Client: The target is a DUF192 domain-containing protein from Actinomyces: MSAQKDGAGNGGSPSVKTPTWAPTGAPPEVLVVDGRVTDVPLWRARKRKERNTGLLGTDGLHGALWIESCNWIHTFGMRYDIDVVYINRRGLVVAVTTAARRRLGAPRFSAHSVIEMEAGHAALAGIREGSTCRATKHD

The starting nanobody, numbered sequentially like the target, is: EVQLVESGGGLVQPGRSLTLSCAASGSTFKNPIDGWYRQAPGKQRELVAAIGGTILQYADSVKGRFTISRDNAKNSIYLQMNSLRPEDTALYYCARIDLNSQYTGYWGQGTQVTVSS

Predicted starting complex, target first:
Amino acid sequence: MSAQKDGAGNGGSPSVKTPTWAPTGAPPEVLVVDGRVTDVPLWRARKRKERNTGLLGTDGLHGALWIESCNWIHTFGMRYDIDVVYINRRGLVVAVTTAARRRLGAPRFSAHSVIEMEAGHAALAGIREGSTCRATKHD
Amino acid sequence: EVQLVESGGGLVQPGRSLTLSCAASGSTFKNPIDGWYRQAPGKQRELVAAIGGTILQYADSVKGRFTISRDNAKNSIYLQMNSLRPEDTALYYCARIDLNSQYTGYWGQGTQVTVSS
């Protein structure tokens, strides 16, 4: 018999895998990459407080976060590494980077917004420099 | 509101040193992260060095040559640049980062450093 020790017995908090400012449950949109509708849940940060908070306070993300009006991020206070997808006003991916925790990023002045995902997940979604990204409602 | 003013740039010969200063004023964050960035013509702005709390970060291209420091009493941030090379030619910007936000920060106007004979 093989047993895994579970840390929940001493009052540990549940893992937070959605943005802390978003309603509970799945977001209404999914990511579209190069015209292909994906099953990647997509949150949109539009309001100043949502954009300021980003993914702070989370232990991961089951999906992607699209941050409007953003071309510069940092990862101080993050609990995990992220992919950062820089997108111009037309939805074109101008850069994809992986940001380690506790780092200042560099601005990308050609970007209008960013998508944040767990590290490695941009590639899994088929995102590369030159891809297009947009959002659509899911069924 | 935070204001940042850089000074100390100039024209210097390769191998020489410069010290850049950044005076901060206005409202401050409790524990800011401060950085020096640079941008050469036709290039992306890049992080040179950052300091704050227990954090000390340098770009690989400047490690061993540049030193960032901060004087909290004077609310000032410094960049000591030794063994300057033509590739260090750029507009240097001071930045102050709010740790309560993933992207909120303030920039100075920049000070030009030109390394040429």
């Amino acid at each position: 018999m093989s047993a895994q020790k579970d840390g929940a017995g001493n009052g540990g908090s549940p893992s937070v895998k959605t943005p802390t400012w978003a309603p509970t449950g799945a977001p209404p949109e999914v990511l579209v990459v190069d015209g292909r509708v994906t099953d990647v849940p997509l949150w949109r940060a539009r309001k100043r407080k949502e954009r300021n908070t980003g993914l702070l306070g989370t232990d991961g993300l089951h999906g992607a976060l699209w941050i409007e009006s953003c071309n510069w991020i940092h990862t101080f206070g993050m609990r995990y590494d992220i992919d950062v997808v820089y997108i111009n006003r037309r939805g074109l991916v101008v850069a994809v980077t992986t940001a380690a925790r506790r780092r200042l990023g560099a601005p990308r002045f050609s970007a209008h917004s960013v998508i944040e995902m767990e590290a490695g997940h941009a590639a899994l979604a088929g995102i590369r420099e030159g891809s297009t990204c947009r959002a659509t409602k899911h069924d | 509101e935070v204001q940042l003013v850089e000074s100390g740039g100039g024209l210097v010969q390769p191998g020489r040193s410069l010290t850049l200063s950044c005076a901060a004023s206005g409202s401050t964050f409790k524990n800011p992260i401060d950085g020096w960035y640079r941008q050469a013509p036709g290039k992306q702005r890049e992080l040179v060095a950052a300091i704050g709390g227990t954090i000390l970060q340098y770009a690989d291209s400047v490690k061993g040559r540049f030193t960032i420091s901060r004087d909290n009493a004077k609310n000032s941030i410094y960049l000591q640049m030794n063994s300057l090379r033509p590739e260090d030619t750029a507009l240097y910007y001071c930045a102050r980062i709010d740790l309560n936000s993933q992207y909120t920060g303030y920039w100075g106007q920049g000070t030009q450093v030109t390394v040429s004979s």

Consultant: All structures and outcomes here are computed predictions, with no experimental check.

Client: What is the predicted effect on binding of the first step, T54D/L99F?

Consultant: Improvement. In CDR2, Thr54 has no steady contact, whereas Asp54 forms a salt bridge with target Arg102. In CDR3, Phe99 keeps leucine's contact with target Phe76 and also reaches Gly77. Either edit could be responsible, and both carry forward.

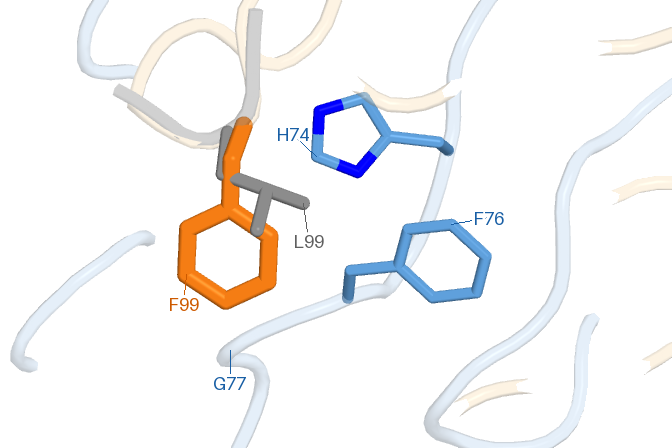
L99F is shown near target His74, Phe76 and Gly77, with the old side chain gray, the new one orange and target residues blue. Here and below, any dashes link polar atoms that lie close in one sampled model; the discussion ignores those that don't recur across predictions.

Client: Is predicted binding lower or higher after Y103T?

Consultant: Higher. The CDR3 tyrosine rests against target Arg51, Asn52 and Cys70. Threonine keeps the Cys70 contact, adds Ile67, and hydrogen-bonds to Asn52 and the Arg51 backbone. Its compact pairing of hydroxyl and methyl seems to suit this partly polar site, and it stays.

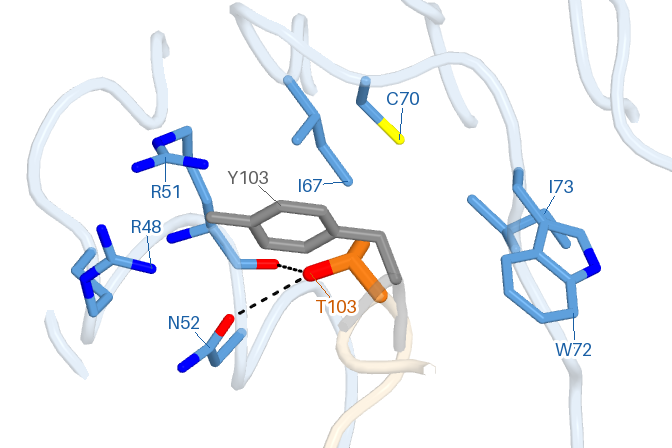
Y103T is shown with target Arg51, Asn52, Ile67 and Cys70.

Client: What does F99V do to the modelled strength of the complex?

Consultant: Strengthens it. Valine still meets target Phe76 but leaves Gly77, suggesting that a ring is unnecessary here. Among other shifts, binder Gln57 moves its hydrogen bond from the backbone of target Leu104 to that of Arg102, so the benefit may be partly indirect. The best design so far now carries T54D/L99V/Y103T.

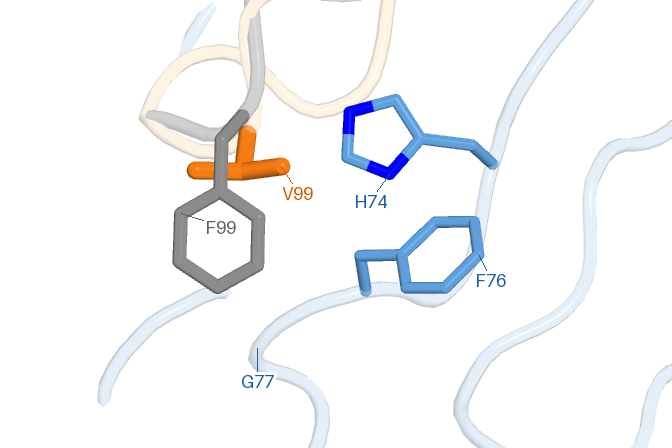
F99V is shown beside target His74, Phe76 and Gly77.

Client: Is the A50L variant expected to keep, gain or lose binding?

Consultant: Likely to lose a great deal. Ala50 in CDR2 sits against target Leu104. Leucine also reaches Phe76, but binder Ile33 loses target Leu104, and binder Tyr37 loses its hydrogen bond to target Trp72 and its contact with Pro107. The added bulk probably unsettles its neighbours, and alanine stays.

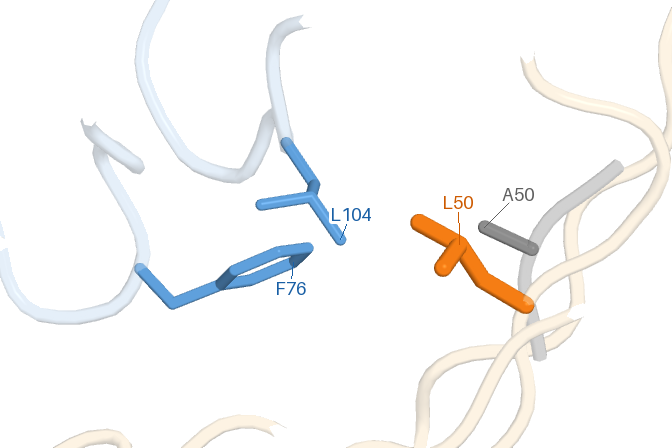
A50L is shown with target Phe76 and Leu104.

Client: Does I33W/T104G improve predicted binding?

Consultant: No, it's roughly neutral. Trp33 in CDR1 covers target Phe76 and Leu104, as isoleucine does. Gly104 in CDR3 trades threonine's hydrogen bond to target Asn52 for backbone bonds to Trp72 and His74, while binder Asp54 loses its salt bridge. Gains and losses may cancel, and neither edit is kept.

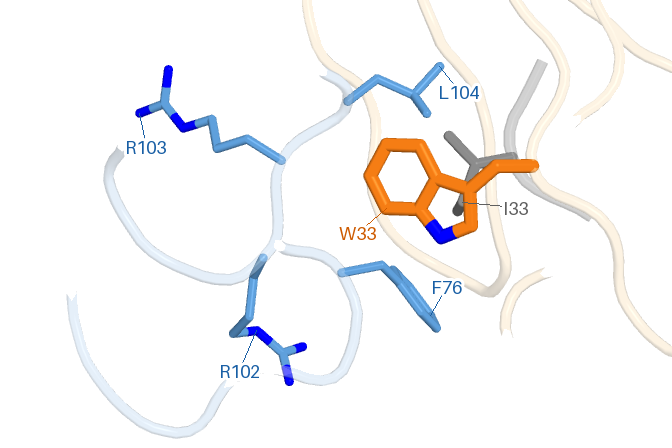
I33W is shown near target Phe76, Arg102, Arg103 and Leu104.

Client: What verdict describes the computed binding consequence of T104D?

Consultant: Decline. Aspartate only grazes target Asn52, where threonine makes a hydrogen bond. The new charge finds no partner to make up for that, and the edit is dropped.

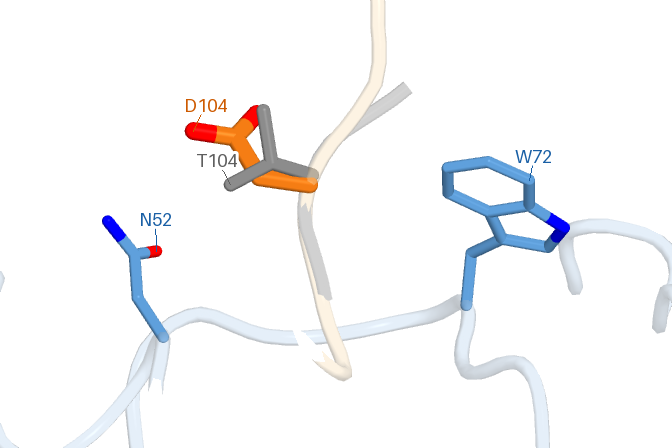
T104D is shown with target Asn52 and Trp72.

Client: Does T104S leave expected binding lower or higher?

Consultant: Lower. Serine retains a hydroxyl, yet the hydrogen bond to target Asn52 disappears. Threonine's methyl branch may help aim that hydroxyl, and threonine remains.

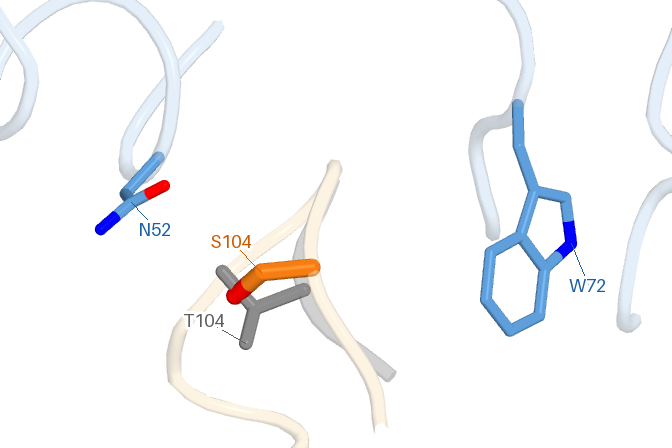
T104S is shown beside target Asn52 and Trp72.

Client: How does T104A affect the predicted strength of the complex?

Consultant: Weakens it. Alanine has no hydroxyl to offer target Asn52, and binder Ser101 also loses its hydrogen bond to that residue's backbone. Thr104, which stays in the binder, may therefore support the surrounding loop too.

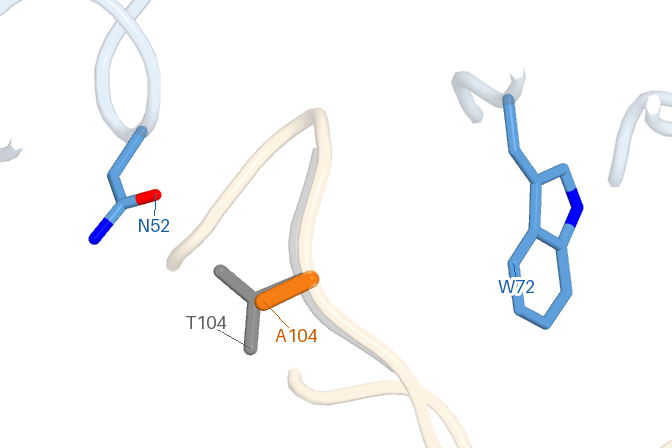
T104A is shown near target Asn52 and Trp72.

Client: Should I expect Q102W to keep, gain or lose binding?

Consultant: Expect a large loss. Gln102 in CDR3 pairs its backbone with those of target Asn52 and His74. It also hydrogen-bonds to Glu116 and the Leu55 and His74 backbones, and lies against Leu56. Tryptophan merely leans on His74, apparently unable to replace the amide in that network. It is set aside.

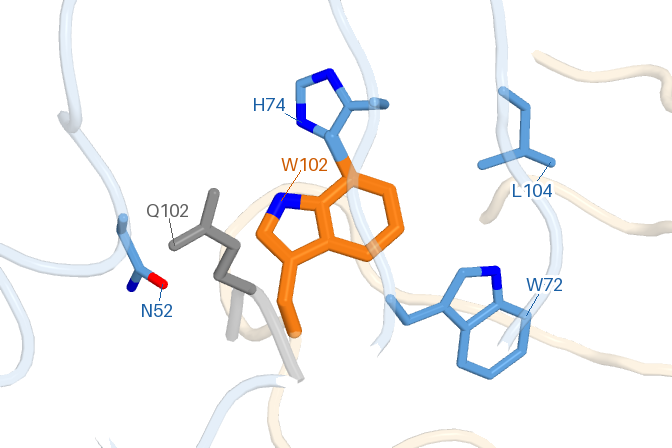
Q102W is shown with target Asn52, Trp72, His74 and Leu104, with the old binder laid onto the new pose.

Client: Does T104F improve modelled binding?

Consultant: No, it makes it worse. The ring scarcely reaches target Asn52, and the hydrogen bonds to that residue from binder positions 104 and 101 are lost, as with alanine. No new packing compensates, and the best design so far is unchanged.

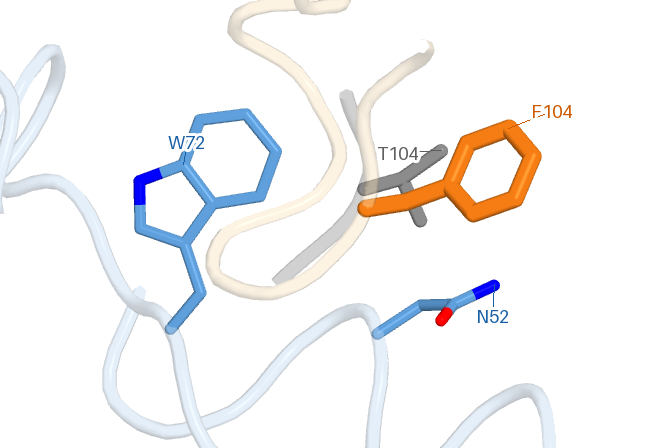
T104F is shown alongside target Asn52 and Trp72.

Client: What is predicted for binding with T103F?

Consultant: Decline, and a steep one. Phenylalanine touches target Asn52, Ser69 and Cys70, but gives up threonine's bond to the Arg51 backbone and its contact with Ile67. Together with the earlier tyrosine, this suggests that aromatic rings fit poorly here. Threonine is retained.

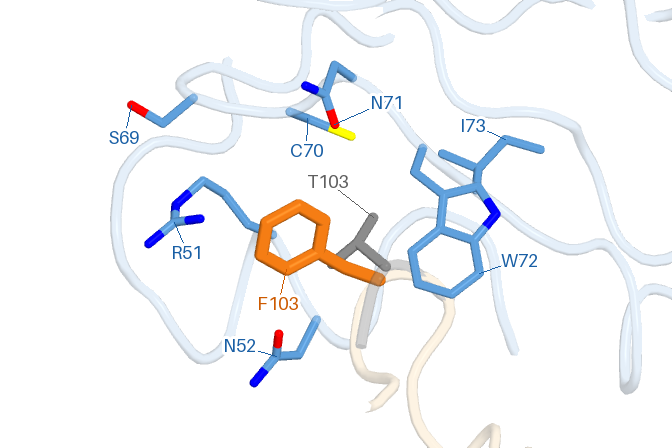
T103F is shown with target Arg51, Asn52, Ser69 and Cys70.

Client: Is computed binding lower or higher after A50W?

Consultant: Lower. Tryptophan adds target Phe76 to alanine's contact with Leu104, but binder Ile55 loses Phe76, and binder Asp54 and Gln57 both release target Arg102. Both larger residues tried here seem to displace neighbours, although leucine fares worse, so size alone does not set the penalty. Alanine remains.

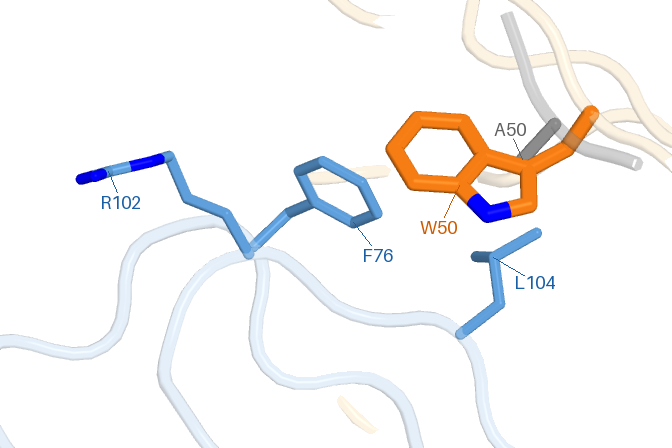
A50W is shown near target Phe76, Arg102 and Leu104.

Client: What does I55L do to the expected strength of the complex?

Consultant: Weakens it. In the best design so far, this CDR2 isoleucine touches target Phe76 and Arg102. Leucine keeps only Phe76, and binder Gln57 loses its bond to the Arg102 backbone. The position of the branch seems to matter, and isoleucine stays.

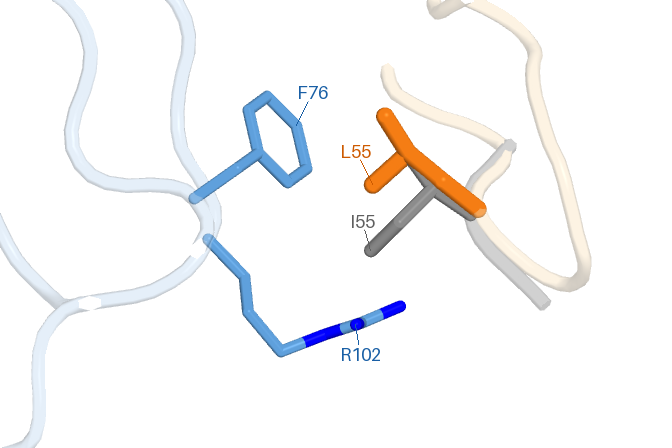
I55L is shown with target Phe76 and Arg102.

Client: Is N100D predicted to keep, gain or lose binding?

Consultant: Likely to lose binding, so it is not kept. Both versions of this CDR3 residue only brush target Asn52 and Leu56, while binder Tyr37 and Ala95 gain packing against target Trp72. The contacts do not explain this result.

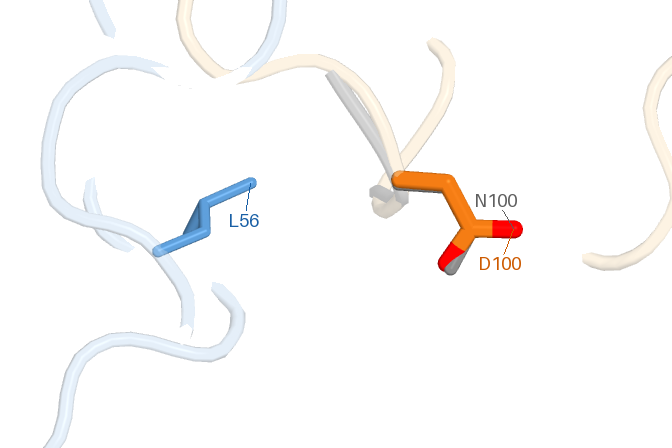
N100D is shown beside target Leu56.

Client: Does I97E improve computed binding?

Consultant: No, it makes it much worse. Ile97 in CDR3 nestles against target Trp72, His74 and Leu104. Glutamate gains a hydrogen bond to His74 but loses Leu104. Placing a charge in this largely hydrophobic patch probably costs more than the bond returns, and the edit is discarded.

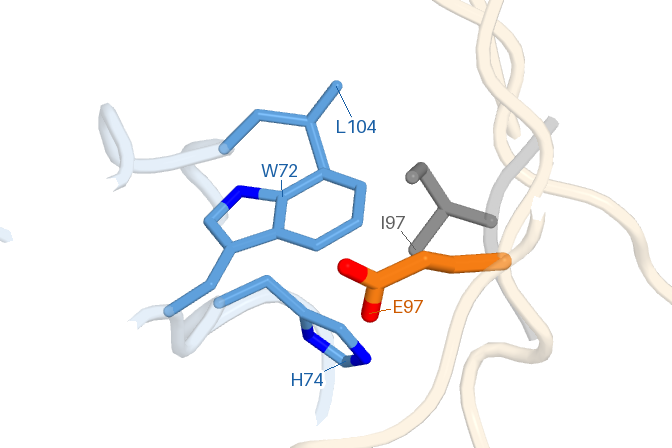
I97E is shown with target Trp72, His74 and Leu104.

Client: Give me a verdict on the modelled effect of T103S on binding.

Consultant: Decline. Serine preserves the hydrogen bond to the backbone of target Arg51 but loses Ile67 and Cys70. This step removes only a methyl group, so that group's packing appears to count. Threonine stays.

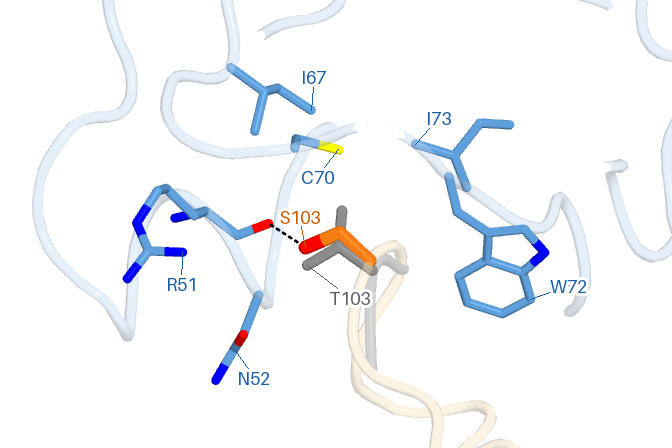
T103S is shown near target Arg51, Ile67 and Cys70.

Client: After G105A, is predicted binding lower or higher?

Consultant: Higher. The CDR3 glycine hardly meets target Trp72, whereas alanine sets a methyl against it and may also stiffen the loop. Binder Tyr37 loses contact with target Leu104, but the edit joins the best design so far.

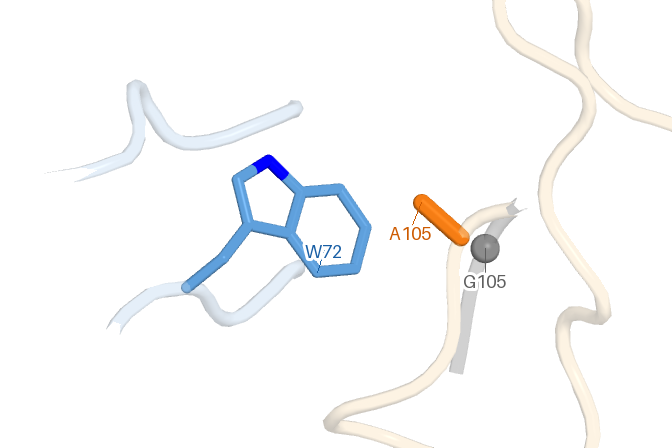
G105A is shown beside target Trp72.

Client: What does Q102Y do to the computed strength of the complex?

Consultant: Weakens it greatly. Tyrosine keeps the backbone pairing with target Asn52 and His74 and a hydrogen bond to Glu116, and touches more residues, including Ile67 and Met78. However, glutamine's side-chain bonds to the Leu55 and His74 backbones vanish, and binder Thr103 loses its hold on target Arg51 and Ile67. Extra packing apparently cannot replace the amide, and glutamine remains.

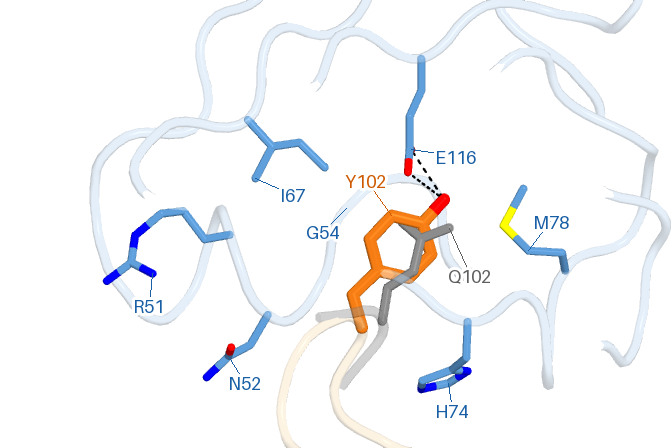
Q102Y is shown with target Asn52, Ile67, His74, Met78 and Glu116.

Client: Which design is best overall?

Consultant: The one carrying T54D/L99V/Y103T/G105A, which is predicted to bind far better than the start and has a confidently modelled interface: EVQLVESGGGLVQPGRSLTLSCAASGSTFKNPIDGWYRQAPGKQRELVAAIGGDILQYADSVKGRFTISRDNAKNSIYLQMNSLRPEDTALYYCARIDVNSQTTAYWGQGTQVTVSS

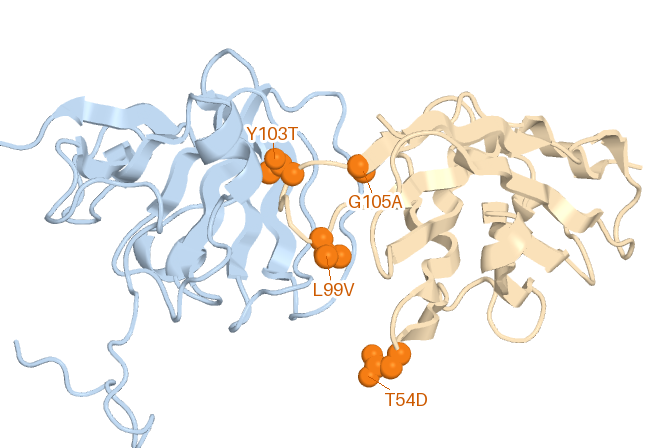
The whole final complex is shown with the target pale blue, the binder pale orange and side chains that differ from the start as orange spheres.

Client: What does this target want from a binder?

Consultant: The predictions favor precise polar contacts from CDR3: Gln102 bonding to the target's backbone and Glu116, Thr103 offering a hydroxyl to target Arg51 and a methyl to Ile67 and Cys70, and Thr104 bonding to target Asn52.

They also favor small or branched hydrophobic side chains over target Trp72, Phe76 and Leu104, supplied by binder Ile33, Ala50, Ile55, Ile97, Val99 and Ala105. Binder Asp54 pairs with target Arg102, though its contribution is never isolated. The framework's Tyr37, Arg45, Leu47 and Trp107 also make contacts, but no step tests them.

In the binder, the predictions argue against bulk at 50, leucine at 55, aromatic rings at 102 or 103, negative charge at 97 or 100, and replacing Thr103 or Thr104 on its own, even with serine.